Fitting a helical minibinder to a sigma factor

A protein surface that mixes aliphatic side chains with lysines and arginines poses a chemical problem: a partner has to cover the hydrocarbon while leaving the charges either solvated or paired. The site here was such a surface, formed by helices of a sigma-70 family RNA polymerase sigma factor from Bacteroidota.

Target sequence: MTTDLIRQFNRGHQAAFTTIYDCYQPAIFYFVKKFIPDTAEAEDITAETFIKLWKRRENFDNERSIASFLHITARNASIDWLRSEKKEVHNRQNLIYLLSQDQYTEFQEDIKGEVLRLIKMEIDRLPLKTKQVLLMSYVEGKSNEEIAQLLNIRNQSVRNHKARALNLIRLAIIKNKWLITVMVIL

Starting minibinder, 63 residues: EPPPLSKEERNRLEDALVYYVPRFLNLEEIAEESGDEEVEEEVEPILEVIVKIAFRLIRSEDQ

Co-folded model of the target and the binder:
Amino acid sequence: MTTDLIRQFNRGHQAAFTTIYDCYQPAIFYFVKKFIPDTAEAEDITAETFIKLWKRRENFDNERSIASFLHITARNASIDWLRSEKKEVHNRQNLIYLLSQDQYTEFQEDIKGEVLRLIKMEIDRLPLKTKQVLLMSYVEGKSNEEIAQLLNIRNQSVRNHKARALNLIRLAIIKNKWLITVMVIL
Amino acid sequence: EPPPLSKEERNRLEDALVYYVPRFLNLEEIAEESGDEEVEEEVEPILEVIVKIAFRLIRSEDQ
């Protein structure tokens, strides 16, 4: 996020707000959804958080202040919701957890977890043989020729499995460019 | 079966992931914009490191 973008946002340019929203909305929604399983309610809390950001748009000097505001505001809204719904055991446990955690440490751990979740999701979607090839290569350290012999397939097929898997993971990471924005400011 | 990761080992791998993912995305963008084959060649090794780190972390959690 550039200094120019922040200045445009301060001045009320809607395109600047849209860019900030697209950058941060997935991370904020993921954070809220962790404690509020109801998707519609998590969406509402996330949307309200960005409305509050817009209302205070003139008050932000840098990207870090925007990210901090979004996280703190979303956390507080989640706490308020959980307090009103604490009759359920799950909601009480989430409330206790949120109140006991350092705001920045929890947010940082959530972003690291989201990176792993995205990669795990793509790995879990891979065909069984492709997962076996990756496991043998990257965890067990076996050569392509060793893998080919163990699985009774051609060496070219081993290379094809690896290339397909890497490309799918590459595309998943690129699709979620918000990870860069969040990681840089944290 | 490999031994479980220590807390320090896990933290180091998670920090490495946080280091490499933004660098991968930055190089990918530069490669796409420039068409520079040298930059393109640098992208894949970084992606492989990311995948290796992720496999280490995922496997230690799923066992």

All structures and binding changes came from computation rather than measurement. At the start, the binder's first helix lay against target Lys112, Leu116 and residues between Arg170 and Met183, while its second met Ile119, Ile123, Tyr138, Val139 and their neighbours. Each variant was built on the best design so far, the incumbent, and compared with it. Edits always refer to the binder.

Per the model, p.Phe24Leu probably left recognition of the target intact. In the first helix, phenylalanine had rested against target Arg170, Ile173 and Ile174, whereas leucine reached only Ile173. Elsewhere, binder Pro2 picked up target Val139. The ring's wider reach seemed dispensable, but trimming it brought no advantage, and Phe24 stayed.

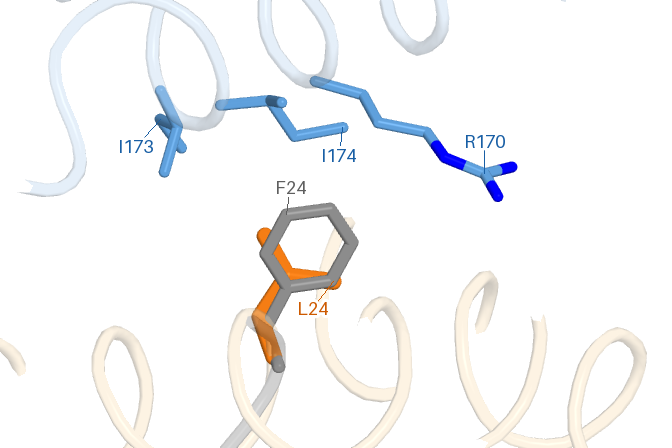
The p.Phe24Leu edit, with the old side chain in gray, the new in orange, and target Arg170, Ile173 and Ile174 in blue. Throughout, dashed lines are the polar contacts of just the one model drawn; the discussion ignores those that don't recur across predictions.

With p.Phe55Leu on the binder, predicted affinity increased relative to the incumbent. This second-helix position faced target Ile123, Leu134 and Val139. Leucine kept those partners and added Tyr138, although binder Val21 lost touch with target Met183. A branched aliphatic chain may have fitted this nonpolar patch more comfortably than a rigid ring. The variant became the incumbent.

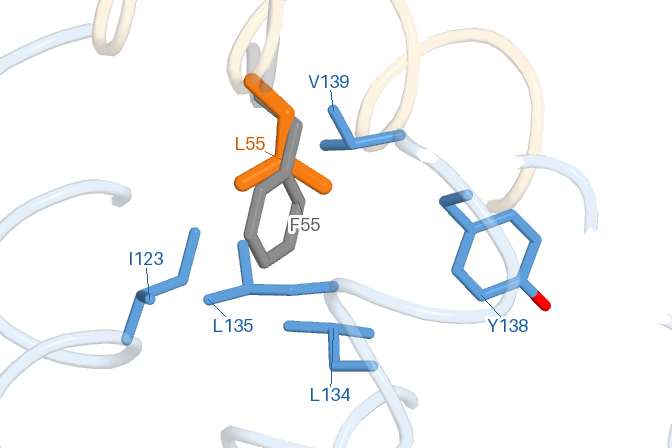
The p.Phe55Leu edit among target Ile123, Leu134, Leu135, Tyr138 and Val139.

When p.Asp15Asn/p.Pro22Met was introduced, the computed verdict for binding was improvement. Asn15 replaced a salt bridge to target Lys112 with a hydrogen bond, and Met22 held target Ile180 where proline had touched both Ile180 and Val184. Also in the first helix, Asn11 gained a hydrogen bond to target Lys112 and binder Leu17 reached target Val115 and Ile119, while the second helix gave up some packing. Proline lacks a backbone amide hydrogen, so replacing it may have steadied the helix, but neither edit was tested alone. Both were carried forward.

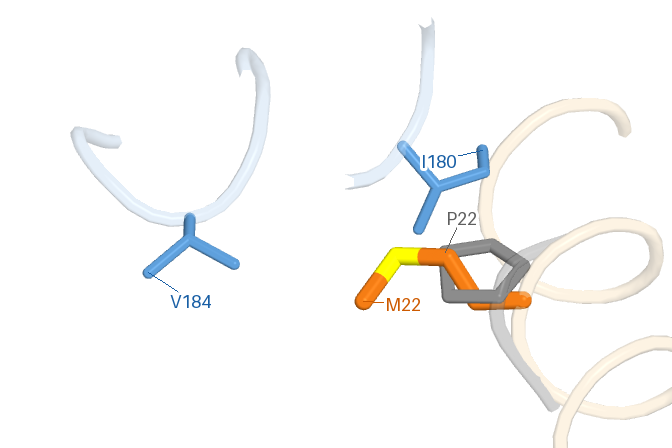
The p.Pro22Met edit beside target Ile180 and Val184.

With p.Glu14Met included, the binder was expected to outbind the incumbent. The first-helix glutamate had sat near target Glu109, placing like charges together. Methionine instead lay against target Lys112 and Leu116, and binder Asn11 lost its hydrogen bond to that lysine. The edit plausibly both relieved repulsion and covered hydrocarbon, since even lysine offers a nonpolar stalk beneath its charge. Met14 was kept.

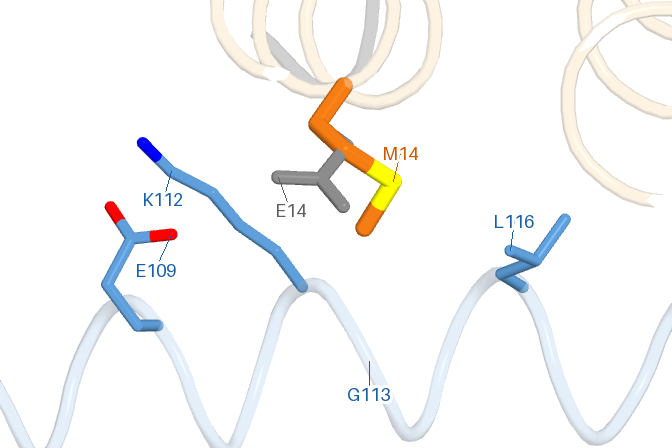
The p.Glu14Met edit with target Glu109, Lys112, Gly113 and Leu116.

Once p.Val43Ala/p.Pro45Glu/p.Arg59Ile was made, binding was predicted to be better. In the second helix, positions 43 and 45 had no lasting contact with the target before or after, and Ile59 met target Val139 as arginine had. Binder Leu47 and Val51 regained target Leu166 and Ile169, respectively, while binder Val21, Phe24 and Glu44 lost some packing. Alanine and glutamate suit helices better than the residues they replaced, so an indirect effect was possible, though the credit could not be divided. All three edits entered the incumbent.

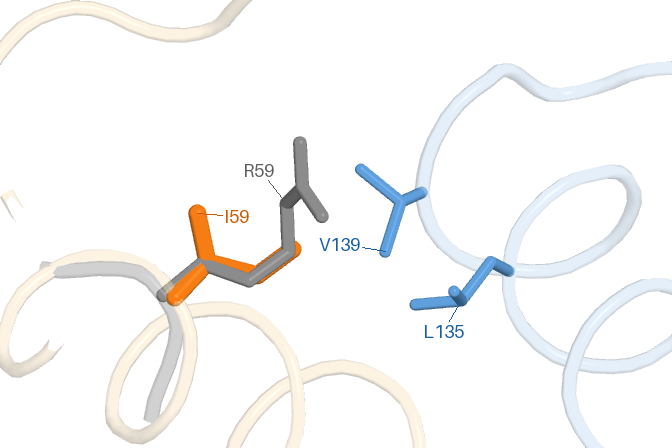
The p.Arg59Ile edit near target Leu135 and Val139.

According to the model, p.Leu55Arg/p.Leu57Phe probably impaired recognition severely. Arg55 hydrogen-bonded to the backbone of target Tyr138 and lay along Tyr138 and Val139, but abandoned Ile123 and Leu134. Phe57 simply retained leucine's partner, target Leu116. Binder Glu48 also lost its hydrogen bond to target Tyr138, and binder Val51 left target Ile169. Bringing a charge to a nonpolar patch was a likely cause, although the new ring could have contributed. The variant was discarded.

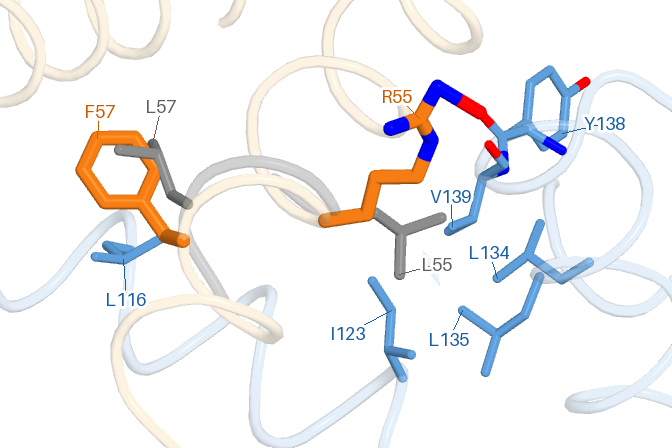
The p.Leu55Arg/p.Leu57Phe edits with target Leu116, Ile123, Leu134, Tyr138 and Val139.

For p.Glu28Ser/p.Glu44Asp, modelled affinity roughly matched the incumbent's. Glu28 had formed a salt bridge with target Arg170 and leaned on Ile174, and serine did neither. However, Asp44 formed its own bridge to Arg170 from the second helix, where glutamate had only grazed target Leu166, and binder Phe24 recovered target Ile174. One carboxylate apparently stood in for another. Neither edit was retained.

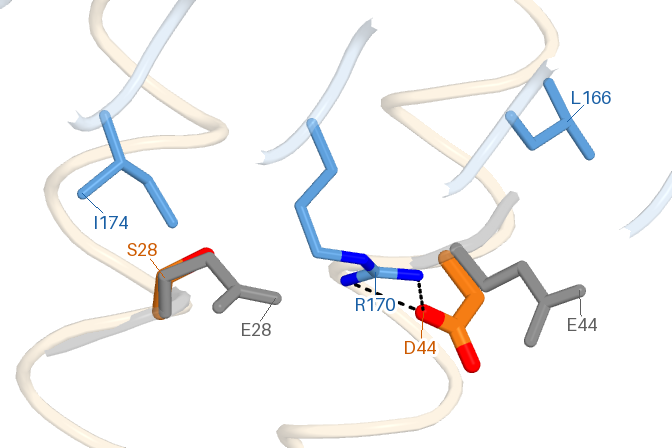
The p.Glu28Ser/p.Glu44Asp edits around target Leu166, Arg170 and Ile174.

When p.Leu17Arg/p.Leu55Phe/p.Glu61Val was introduced, the predicted verdict was a large impairment. Arg17 kept leucine's contacts with target Val115 and Leu116 and hydrogen-bonded to the Lys112 backbone, but binder Met14 lost hold of Leu116. Phe55 added target Leu135, and Val61 lost glutamate's faint contact with target Leu116 and Lys120. Phenylalanine had already fared worse than leucine at 55, and a charge among aliphatic residues at 17 may have compounded the cost. The incumbent stood.

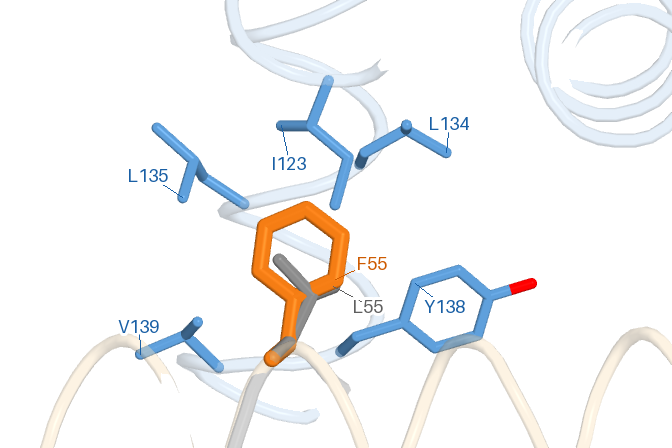
The p.Leu55Phe edit facing target Ile123, Leu134, Leu135, Tyr138 and Val139.

With p.Leu25Asn/p.Lys52Arg included, the binder was expected to track the incumbent closely. Leu25, in the first helix, had nestled among target Ile173, Ile174, Lys177 and Ile180, a patch that asparagine merely brushed. Arg52 rested on target Tyr138 as lysine had. The contacts did not explain why losing so much packing cost so little. The edits were not adopted.

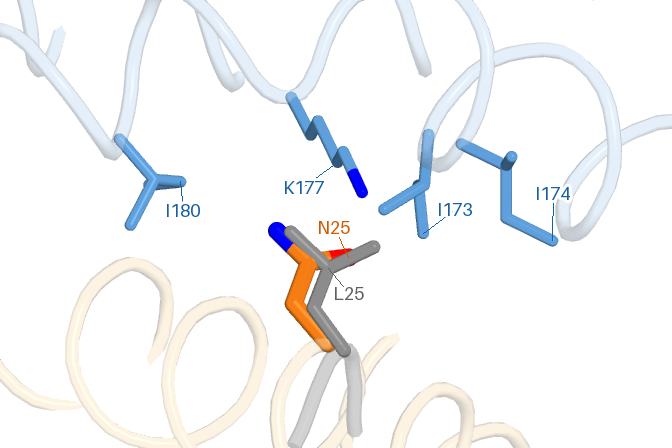
The p.Leu25Asn edit beside target Ile173, Ile174, Lys177 and Ile180.

Once p.Leu47Ala/p.Lys52Leu/p.Ala54Met was made, binding was predicted to be far poorer. In the incumbent's second helix, Leu47 had covered target Leu166 and Arg170, Lys52 had met target Tyr138, and Ala54 had sat against target Ile119. The variant could not be placed reliably on the target, so its contacts were unknown. Lost packing at 47 and crowding at 54 were only possibilities, and the edits were dropped.

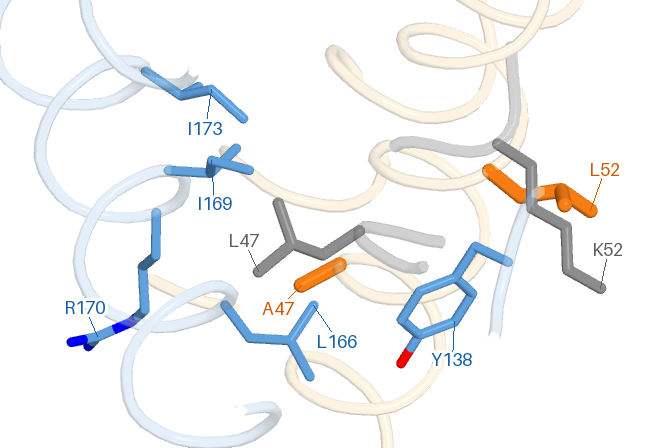
The p.Leu47Ala/p.Lys52Leu edits with target Tyr138, Leu166, Ile169, Arg170 and Ile173.

Per the model, p.Lys52Arg alone probably left recognition of the target intact. Both side chains are long and positively charged, and each lay against target Tyr138 from the second helix. This suggested that arginine had not been masking a penalty from binder Asn25 when the two were tried together. Lys52 remained.

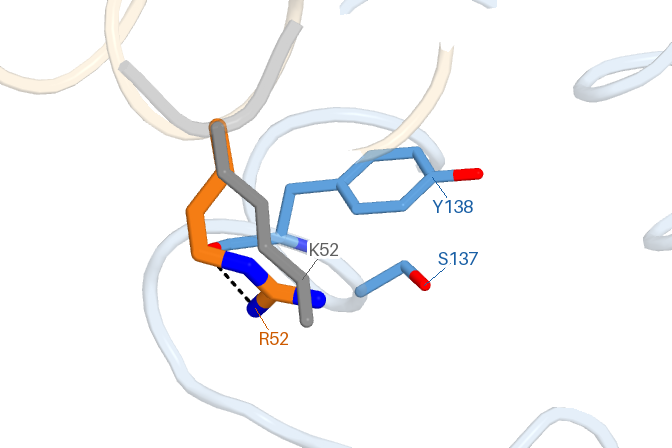
The p.Lys52Arg edit next to target Ser137 and Tyr138.

When p.Arg10Phe was introduced, the modelled verdict was essentially no change. The first-helix arginine had only skimmed target Leu116, and phenylalanine found no stable partner, although binder Met22 gained target Val184. A nonpolar ring presumably offered little with no surface to cover. Arg10 stayed.

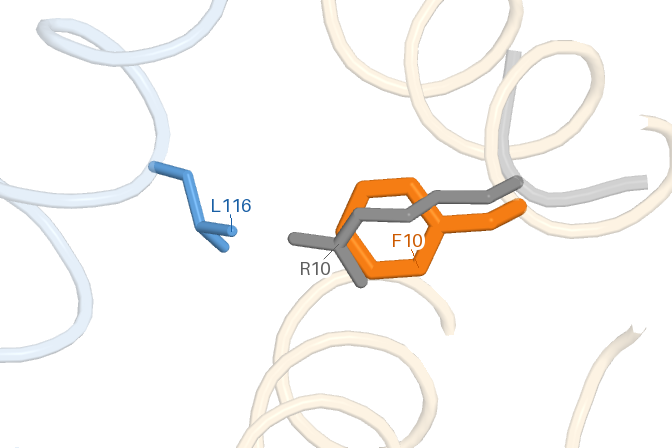
The p.Arg10Phe edit near target Leu116.

With p.Pro2Leu included, predicted binding stayed close to the incumbent's. Proline, in the binder's N-terminal loop, had rested on target Val139, which leucine scarcely reached. This peripheral contact appeared to matter little, and the edit was left behind.

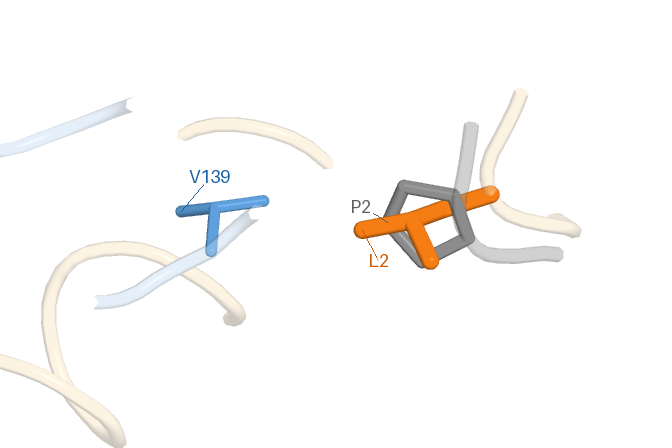
The p.Pro2Leu edit beside target Val139.

Once p.Lys52Thr/p.Ala54Tyr was made, binding was expected to be poorer. Thr52 kept only a trace of lysine's contact with target Tyr138. Tyr54 spread beyond alanine's partner, target Ile119, onto Leu116, Lys120 and Ile123, and the first helix gained some packing. Yet binder Val51 lost target Ile169 and binder Leu55 lost target Ile123. The bulky ring may have displaced its neighbours, though its effect was not separated from threonine's. The incumbent held.

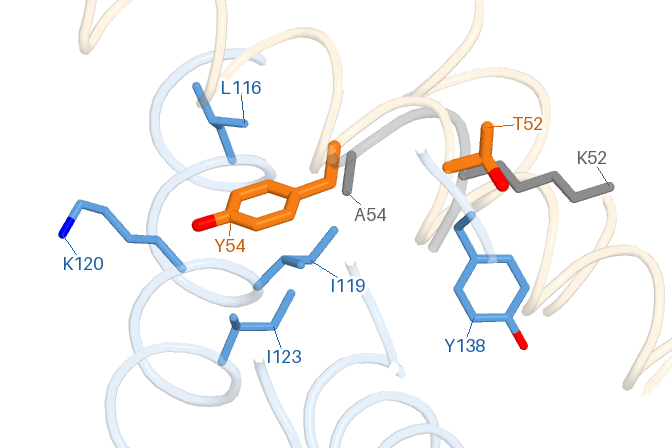
The p.Lys52Thr/p.Ala54Tyr edits with target Leu116, Ile119, Lys120, Ile123 and Tyr138.

In the model, p.Leu17Trp probably impaired recognition. Tryptophan preserved leucine's contacts with target Val115 and Leu116 and added Ile119, while farther along the first helix binder Glu28 slipped off target Ile174. The large indole may have shifted the helix, but the contacts gave no clear explanation. Leu17 was retained.

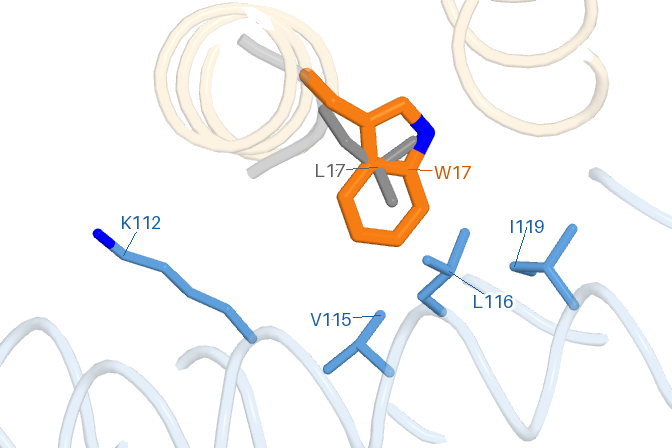
The p.Leu17Trp edit among target Lys112, Val115, Leu116 and Ile119.

The best design overall carried p.Glu14Met/p.Asp15Asn/p.Pro22Met/p.Val43Ala/p.Pro45Glu/p.Phe55Leu/p.Arg59Ile. It was predicted to bind far better than the start, with a confidently modelled interface.

Final sequence: EPPPLSKEERNRLMNALVYYVMRFLNLEEIAEESGDEEVEEEAEEILEVIVKIALRLIISEDQ

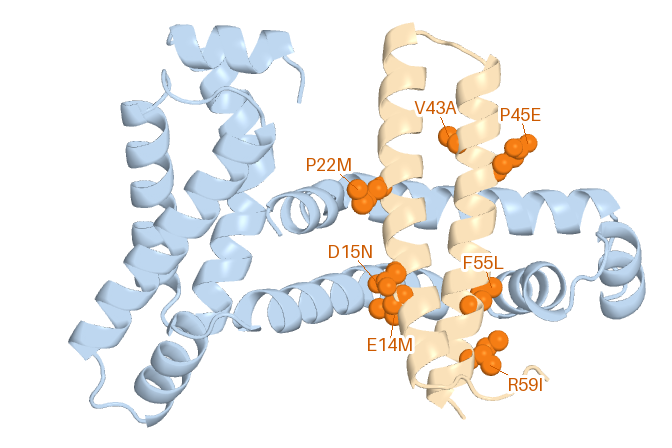
The final complex, with the target pale blue, the binder pale orange, and side chains that differ from the start as orange spheres.

The predictions favored two helices presenting a largely aliphatic face. The clearest preferences were binder Met14 against target Lys112 and Leu116, leucine over tryptophan at binder 17, and leucine over phenylalanine at binder 55, facing target Ile123, Leu134 and Val139. Binder Leu47, Val51 and the small Ala54 completed that face, though none was tested alone. Around it lay a hydrogen-bond partner for target Lys112, a carboxylate at binder 28 or 44 for target Arg170, and lysine or arginine at binder 52 for target Tyr138. Binder positions 2, 10, 24 and 25 tolerated the edits tried. The predictions argued against an acid near target Glu109 and, less certainly because edits came together, against helical prolines at binder 22 and 45, arginine at 17 or 55, and bulk at 54.